The target is a eukaryotic thioredoxin-like protein.

Target sequence: MSYMLPHLHNGWQVDQAILSEEDRVVVIRFGHDWDPTCMKMDEVLLKIAEKVKNFAAIYVVDITQVPDFNKMYELYDPCTVMFFFRNKHIMIDLGTGNNNKINWALEDSQECIDIIETVYRGARKGRGLVISPKDYSTKYRY

Starting minibinder, 89 residues: MLTREEVERRYEEYDLLRDKIRIFMKKGKEAKAKKIYNEMMAVMSELLDALGGSFVKAHMATNYFNADFSAPNPELHAAIQKAIDEHFQ

Co-folded model of the target and the binder:
């Protein structure tokens, strides 16, 4: 499953992927392909990749192979998803208190599509912070 | 422990290296740009060690960390200078 998603193998490739997209959200899953939480997240990401391709590009990164961002993005959870648009990190208010990332596996494909689409629409308007269409505060806390 | 002047010098070096990467990429010299990127990341790691979480917070607040090789970014520069000032006050 995870091996079917595009992998970035070093810090240079990560930053080039973020820089390369003028009109799409860059979605990066940081973690390990073998991690159970990452496996759940990657299954959803793979299912939606074709559906969101017009406004999102999805990548996976192994945080041991590519430690370059671990301190900066605080990649201490087993699975972390972050969003970038036009060379900028895009924050999302999920109700959890952590607007910088999603550090759990989204299990519903439509929820994941809705989040990515919300990031896309807000970021295109020049917003650095978007509001999630669903509130996750009752399920996950920062 | 780095002094304020040493941190400011390393940030100037970081910013210069970012500009060099941009210039070499425009010239189609990717191998050279990648080598400079590795040097830039080493300087960035030193800044993270020196300034800690205030450096991270400044970059996250401005949404411009590491991904902005394009041009001078006065928002980022102001946020970083604020982080330096707070660290050494």
């Amino acid at each position: 499953m995870s091996y079917m998603l595009p992998h970035l193998h070093n810090g240079w490739q990560v930053d080039q992927a973020i820089l390369s997209e003028e009109d799409r959200v860059v979605v990066i899953r940081f973690g390990h392909d073998w991690d159970p939480t990452c496996m759940k997240m990657d299954e959803v990401l793979l299912k939606i990749a074709e559906k969101v391709k017009n406004f999102a590009a999805i990548y996976v990164v192994d945080i041991t192979q590519v430690p370059d961002f671990n301190k900066m993005y605080e990649l201490y959870d087993p699975c972390t998803v972050m969003f970038f648009f036009r060379n900028k990190h895009i924050m999302i208010d999920l109700g959890t208190g952590n607007n910088n990332k999603i550090n759990w596996a989204l299990e519903d494909s439509q929820e994941c599509i809705d989040i990515i689409e919300t990031v896309y629409r807000g970021a295109r308007k020049g917003r650095g912070l978007v509001i999630s269409p669903k509130d996750y505060s009752t399920k996950y806390r920062y | 422990m780095l002094t304020r002047e040493e941190v400011e010098r390393r940030y100037e070096e970081y910013d210069l290296l970012r500009d060099k990467i941009r210039i070499f990429m425009k010239k189609g010299k990717e191998a050279k740009a990648k080598k400079i990127y590795n040097e830039m990341m080493a300087v960035m790691s030193e800044l993270l060690d020196a300034l800690g979480g205030s450096f991270v917070k400044a970059h996250m607040a401005t949404n411009y960390f590491n991904a902005d090789f394009s041009a001078p970014n006065p928002e980022l520069h102001a946020a970083i200078q604020k982080a330096i000032d707070e660290h050494f006050q």

All structures and outcomes here are computed predictions, and none has been tested by experiment.

Problem: In the binder's third helix, Met60 rests against the target's Tyr73, His89 and Asn100. Does M60E weaken predicted binding?

Solution: No, it is about the same. Glu60 hydrogen-bonds to Asn100, perhaps offsetting the lost packing. The starting design remains the current lead, which only a better variant can replace.

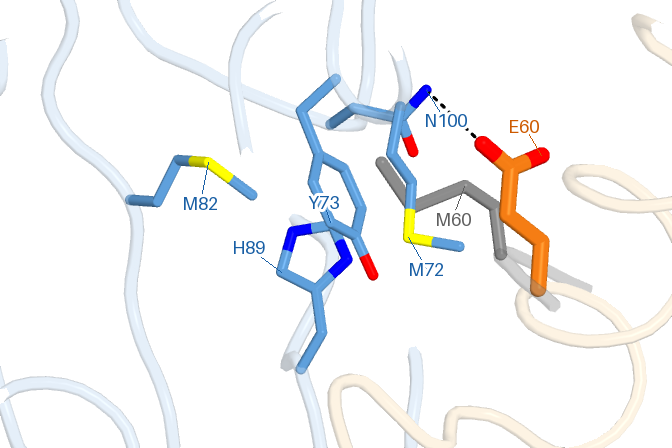
M60E, with the old side chain in gray, the new one in orange, and target residues including Tyr73, His89 and Asn100 in blue. Here and below, any dashes link polar atoms that lie close in one sampled model; the description keeps to bonds found in a majority of the models.

Problem: Tyr37, in the binder's second helix, lies against the target's Gly11, Trp12 and Asp15, hydrogen-bonding to the Gly11 backbone and to Asp15. Binder loop residue Tyr64 touches the target's Lys88. Is predicted binding better after Y37N/Y64L?

Solution: No, it is far worse, and the binder cannot be placed reliably. Asparagine is probably too short to do Tyr37's job, but this round cannot separate the two changes.

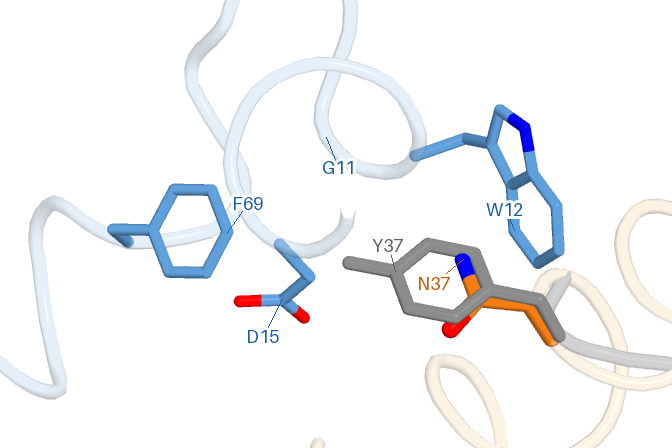
Y37N, overlaid on the earlier pose, with target Gly11, Trp12 and Asp15.

Problem: The binder's second-helix Asp49 forms a salt bridge with the target's Lys71, and its loop residue Phe69 contacts the target's Leu19. Does D49A/F69Q improve on the current lead?

Solution: No, predicted binding declines sharply, leaving no trustworthy pose. A charge and a hydrophobic ring disappear together, and either loss could be responsible.

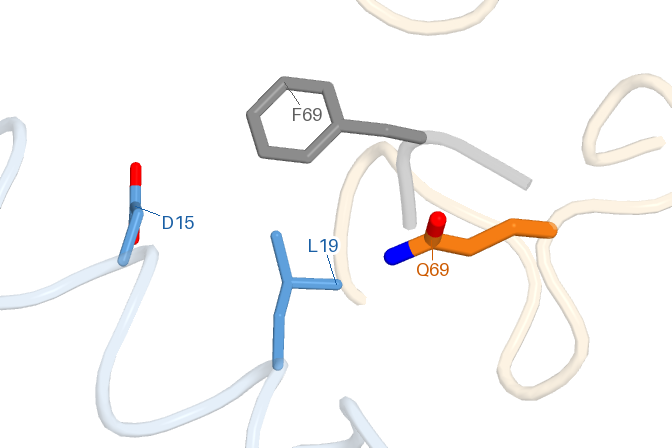
F69Q, overlaid on the earlier pose, with target Asp15 and Leu19.

Problem: Binder loop residue Asn63 only grazes the target's Asn87 and Lys88. Would N63H make the binder bind any differently?

Solution: Essentially no differently, by prediction. His63 leans on the target's Tyr73 and hydrogen-bonds to it, but the contacts don't explain why this brings no benefit.

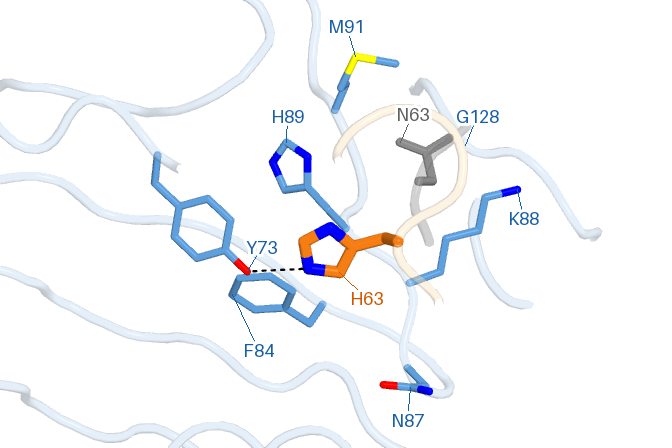
N63H among target residues including Tyr73, Asn87, Lys88 and His89.

Problem: Y37L replaces only the binder tyrosine that meets the target's Gly11, Trp12 and Asp15. Which way does predicted binding move?

Solution: Steeply downward, with no dependable pose. Leucine is hydrophobic but has neither the flat ring nor the hydroxyl, so a greasy side chain alone seems insufficient here.

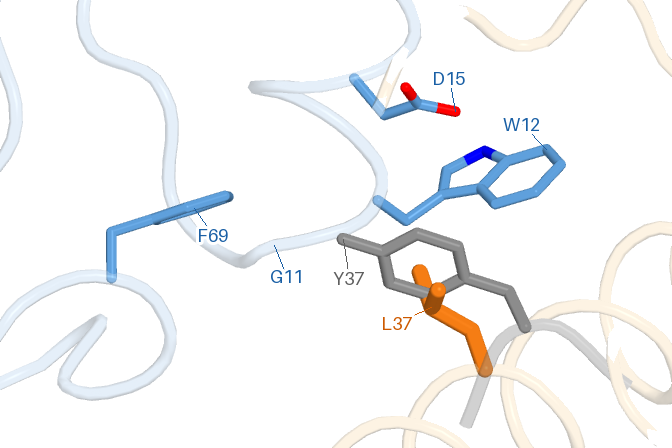
Y37L with target Gly11, Trp12 and Asp15.

Problem: The binder's second-helix Met44 sits against the target's Met72, while its loop residue Asn66 has no consistent contact. Does M44L/N66F make it a weaker binder?

Solution: No, predicted binding holds about level. Leu44 hardly reaches Met72, while Phe66 settles against the target's Phe69, Met72 and Tyr73. A loss and a gain may cancel, though neither change is tried alone.

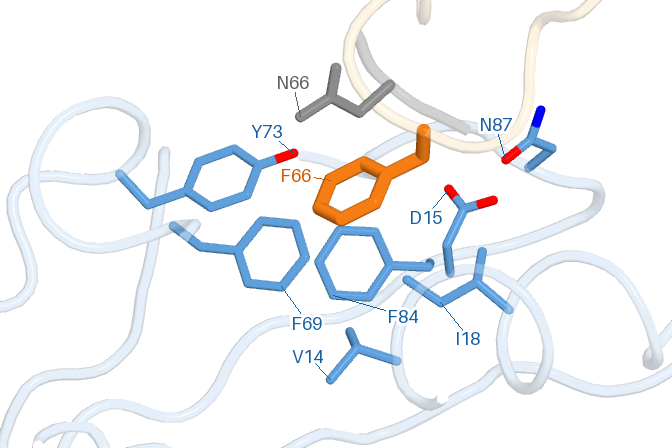
N66F among target residues including Phe69, Tyr73 and Phe84.

Problem: Phe65, in the binder's loop, makes no lasting contact with the target. Is binding better after F65L, or not?

Solution: Better, the prediction says. Leu65 tucks against the target's Ile18, Phe84 and Asn87, and the binder's Asn63 gains a hydrogen bond to the target's His89 backbone. The smaller, more flexible leucine probably fits this largely hydrophobic patch better than the ring does. This variant becomes the current lead.

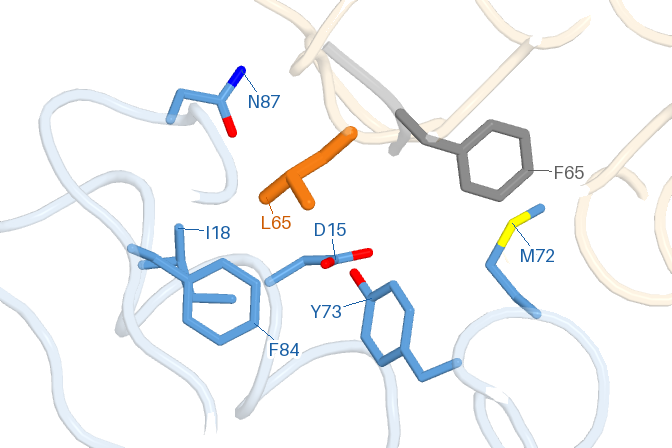
F65L with target residues including Ile18, Phe84 and Asn87.

Problem: The binder's first-helix Phe24 has no regular target contact, and its loop residue Asp68 touches and hydrogen-bonds to the target's Asn87. Compared with the current lead, does F24L/D68S improve binding?

Solution: Yes, predicted binding improves greatly, and both changes carry forward. Leu24 still makes no steady contact, while Ser68 hydrogen-bonds to the target's Asp15. The binder's Leu65 gains the target's Met72 and His89, its Asn66 reaches Phe84, and its Met60 leaves Tyr73 and His89. A small, neutral serine plausibly approaches Asp15 more easily than another acid could, but the credit belongs to the pair.

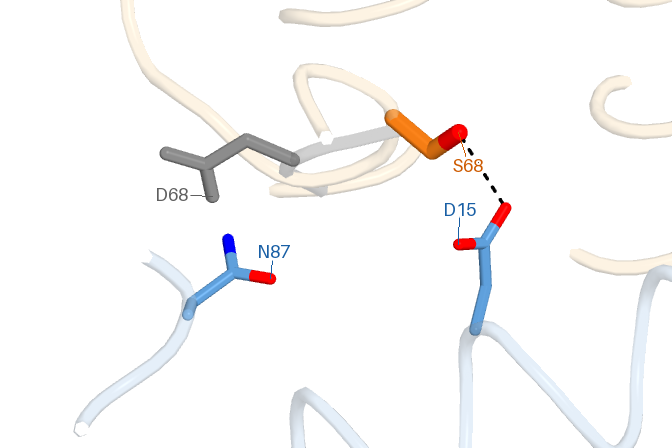
D68S with target Asp15 and Asn87.

Problem: His59, in the binder's third helix, lies against the target's Met72. Would H59F alter binding?

Solution: Yes, it is predicted to be weaker. Phe59 still touches Met72, but the binder's Leu65 no longer does, and its Asn66 loses hydrogen bonds to the target's Asn87. The larger ring may crowd the neighboring loop.

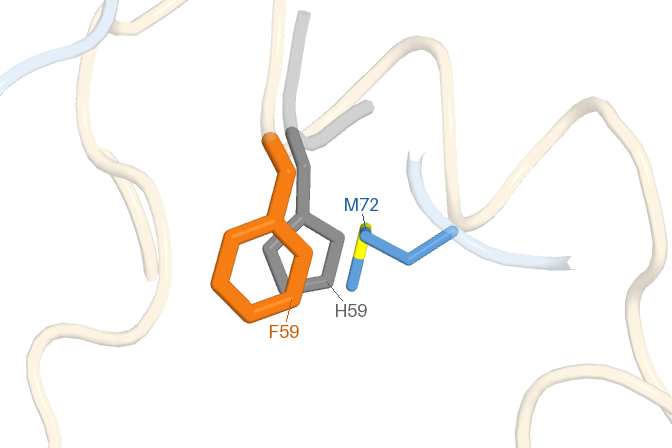
H59F beside target Met72.

Problem: Binder loop residue Ser70 hydrogen-bonds to the target's Asn87. In which direction does S70Y take predicted binding?

Solution: Downward. Tyr70 rests on the target's Leu19 instead, while the binder's Leu65 and Asn66 lose contacts. The serine's hydrogen bond may help position the loop, a role that new packing does not replace.

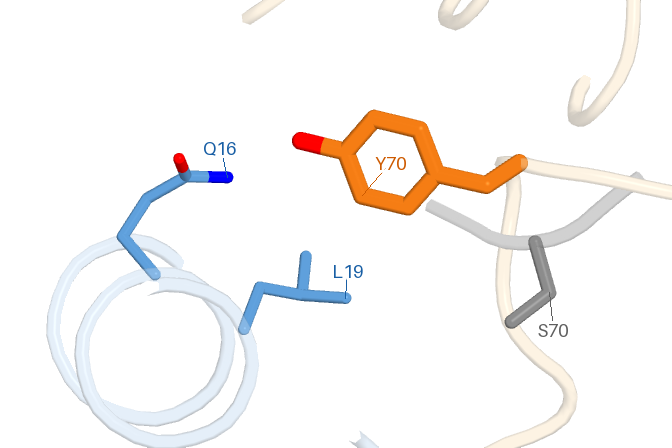
S70Y near target Gln16 and Leu19, with the old binder overlaid on the new pose.

Problem: D49T replaces the binder aspartate that pairs with the target's Lys71. Does it weaken binding?

Solution: Yes, the prediction is for weaker binding. Thr49 only brushes Lys71, and the binder's loop also sheds contacts. A neutral threonine cannot form the salt bridge, which is the likely cost.

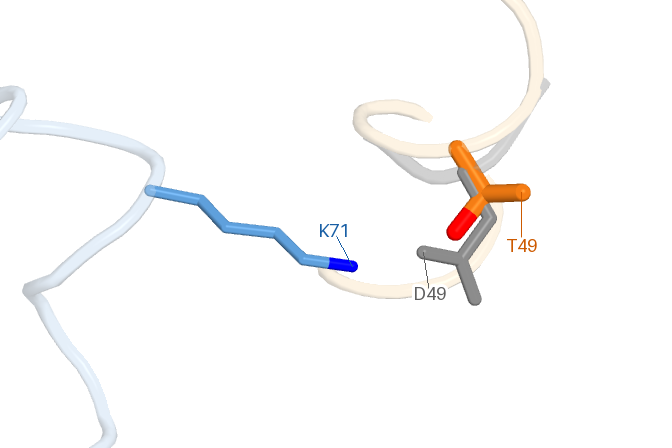
D49T beside target Lys71.

Problem: The binder's Leu65 now nestles among the target's Met72, Tyr73 and His89. Is predicted binding better after L65K?

Solution: No, it is worse. Lys65 lies against the target's Lys88 instead, and the binder's Asn66 and Ser68 lose contacts. Burying a charge is costly, so lysine probably avoids the site that leucine fills.

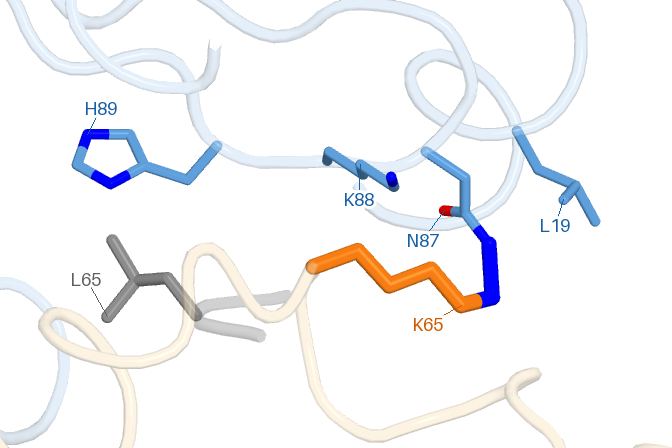
L65K near target Asn87, Lys88 and His89, with the old binder overlaid on the new pose.

Problem: The binder's second-helix Ala33 just skims the target's Trp12, and its Ser70 hydrogen-bonds to the target's Asn87. Does A33G/S70A improve on the current lead?

Solution: No, predicted binding declines. Gly33 still skims Trp12, Ala70 scarcely meets Asn87, and the binder's Ser68 loses its bond to Asp15. The missing hydroxyl could be the cause, but glycine may also loosen the helix.

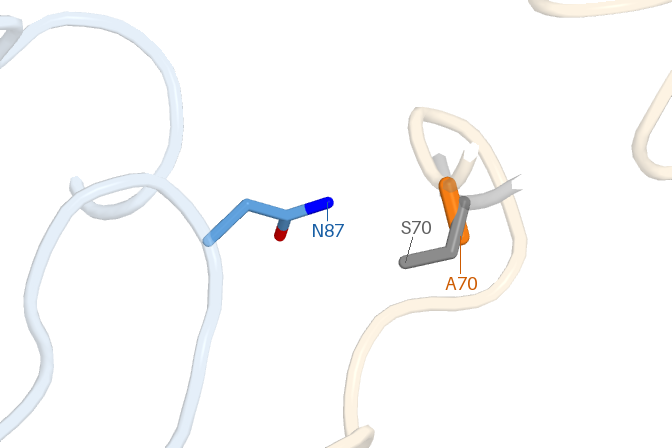
S70A beside target Asn87.

Problem: In the current lead, the binder's Phe69 spans the target's Trp12, Asp15, Gln16 and Leu19. Would F69N make a difference?

Solution: Yes, the binder is expected to bind far more weakly. Asn69 holds no stable contact, and even the binder's Tyr37 loses its hydrogen bond to Asp15. The ring appears to anchor the loop on this target helix, which a small polar side chain cannot do.

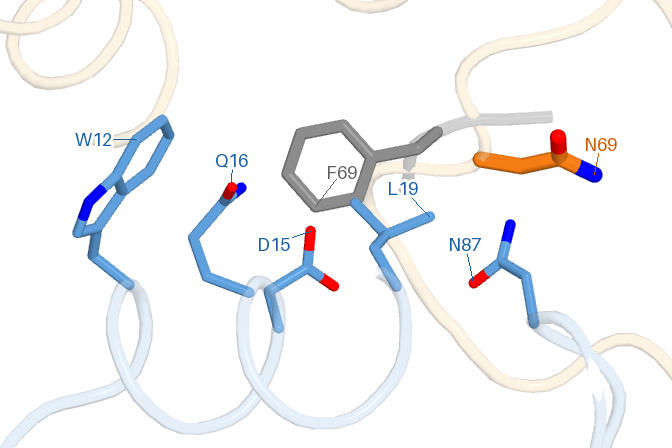
F69N with target Trp12, Asp15, Gln16, Leu19 and Asn87.

Problem: F69Y adds a hydroxyl to that same binder ring on the target's Trp12, Asp15, Gln16 and Leu19. Which way does predicted binding go?

Solution: Downward. Tyr69 keeps only a glancing contact with Leu19, and the binder's Asn66 and Ser68 lose hydrogen bonds. The site apparently wants a wholly nonpolar ring, perhaps because a hydroxyl finds no room or partner there.

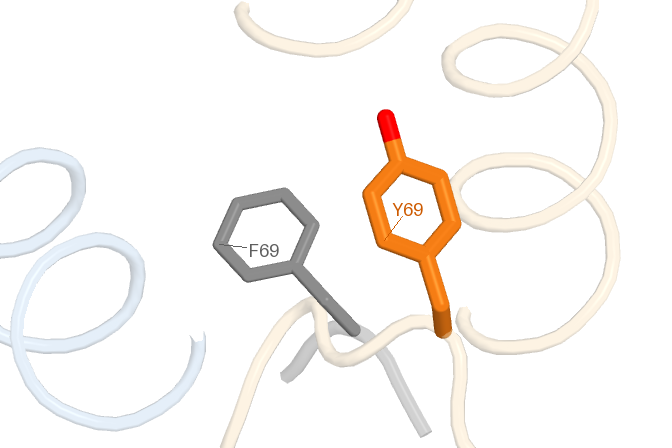
F69Y, with the old binder overlaid on the new pose and no target residue near enough to draw.

Problem: The binder's Met60 now touches only the target's Asn100. Does M60E weaken binding in this setting?

Solution: No, predicted binding is stronger, and this variant becomes the current lead. Glu60 hydrogen-bonds to Asn100, despite lying near the like charge of the target's Glu74. The same change makes little difference in the first round, where methionine also covers Tyr73 and His89. With that packing already gone, the hydrogen bond probably comes at less cost.

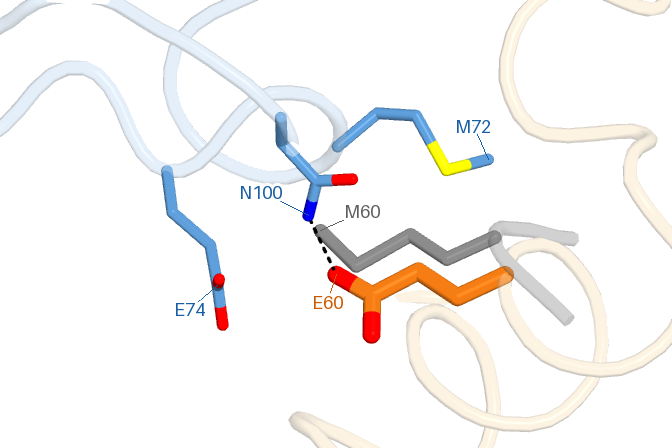
M60E with target Met72, Glu74 and Asn100.

Problem: The binder's Tyr37 still meets the target's Gly11, Trp12 and Asp15. Is binding better after Y37E, or not?

Solution: It is predicted to be much worse, and no reliable pose emerges. Glutamate would put a negative charge beside Asp15, but neutral leucine also fares badly, so losing the ring and hydroxyl is the likelier common cause.

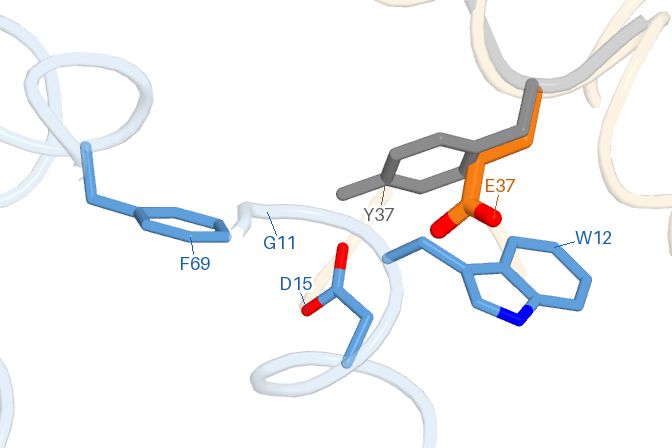
Y37E, overlaid on the earlier pose, with target Gly11, Trp12 and Asp15.

Problem: Tyr14, in the binder's first helix, has no persistent target contact. Does Y14F improve on the current lead?

Solution: No, predicted binding declines. Phe14 makes no steady contact either, yet the binder's Met44 leaves the target's Met72, and its Asn66 trades a hydrogen bond to Tyr73 for one to the His89 backbone. The effect seems indirect, and the contacts leave its cause unclear.

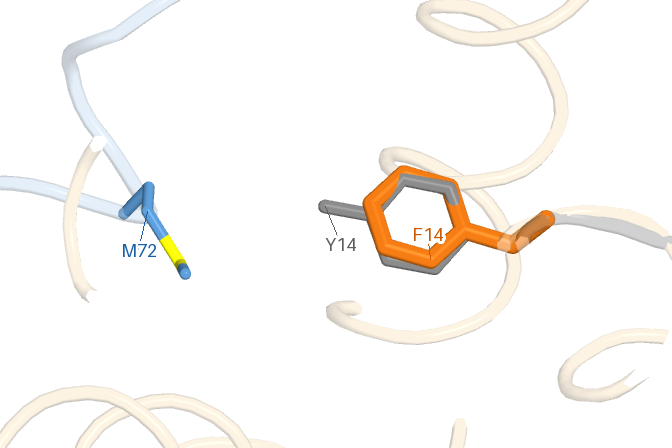
Y14F with target Met72.

The best design overall carries F24L/M60E/F65L/D68S. It is predicted to bind far better than the start, with a confidently modelled interface.

Final sequence: MLTREEVERRYEEYDLLRDKIRILMKKGKEAKAKKIYNEMMAVMSELLDALGGSFVKAHEATNYLNASFSAPNPELHAAIQKAIDEHFQ

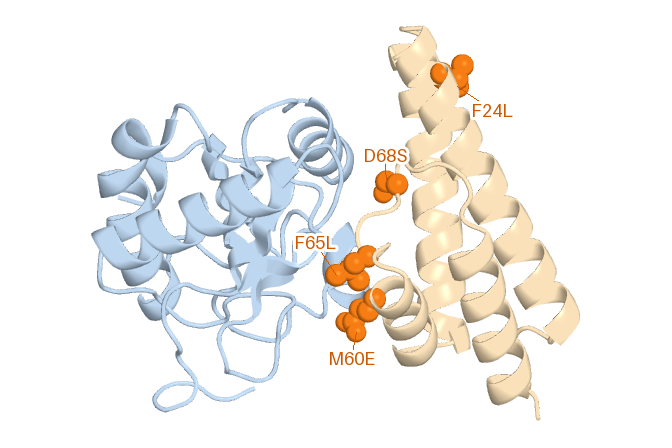
The final complex, with the target in pale blue, the binder in pale orange, and side chains that differ from the start as orange spheres.

The predictions favor two aromatic anchors on the target helix that carries Trp12 and Asp15. Binder position 37 wants tyrosine, which combines packing with hydrogen bonds to Gly11 and Asp15. Binder position 69 wants phenylalanine against Trp12, Asp15 and Leu19, and even tyrosine is a poorer fit.

Around the target's Met72, they favor leucine at binder position 65, ahead of phenylalanine or lysine, and histidine over phenylalanine at 59. The binder's Met44, Leu48, Phe55 and Val56 complete that hydrophobic cluster.

The favored polar partners are the binder's Asp49 for the target's Lys71, Ser70 near Asn87, and Ser68 for Asp15, although Ser68 is only tested alongside Leu24. Glu60 suits the target's Asn100 once the loop changes are in place.

The predictions argue against stripping either anchor, putting a positive charge at position 65, neutralizing Asp49 or adding bulk at 59 or 70. Many of the variants predicted to bind less well also disturb the binder's Asn66, which meets the target's Tyr73, Phe84 and Asn87, so judge each change by what happens to the whole loop as well as by the contacts it adds.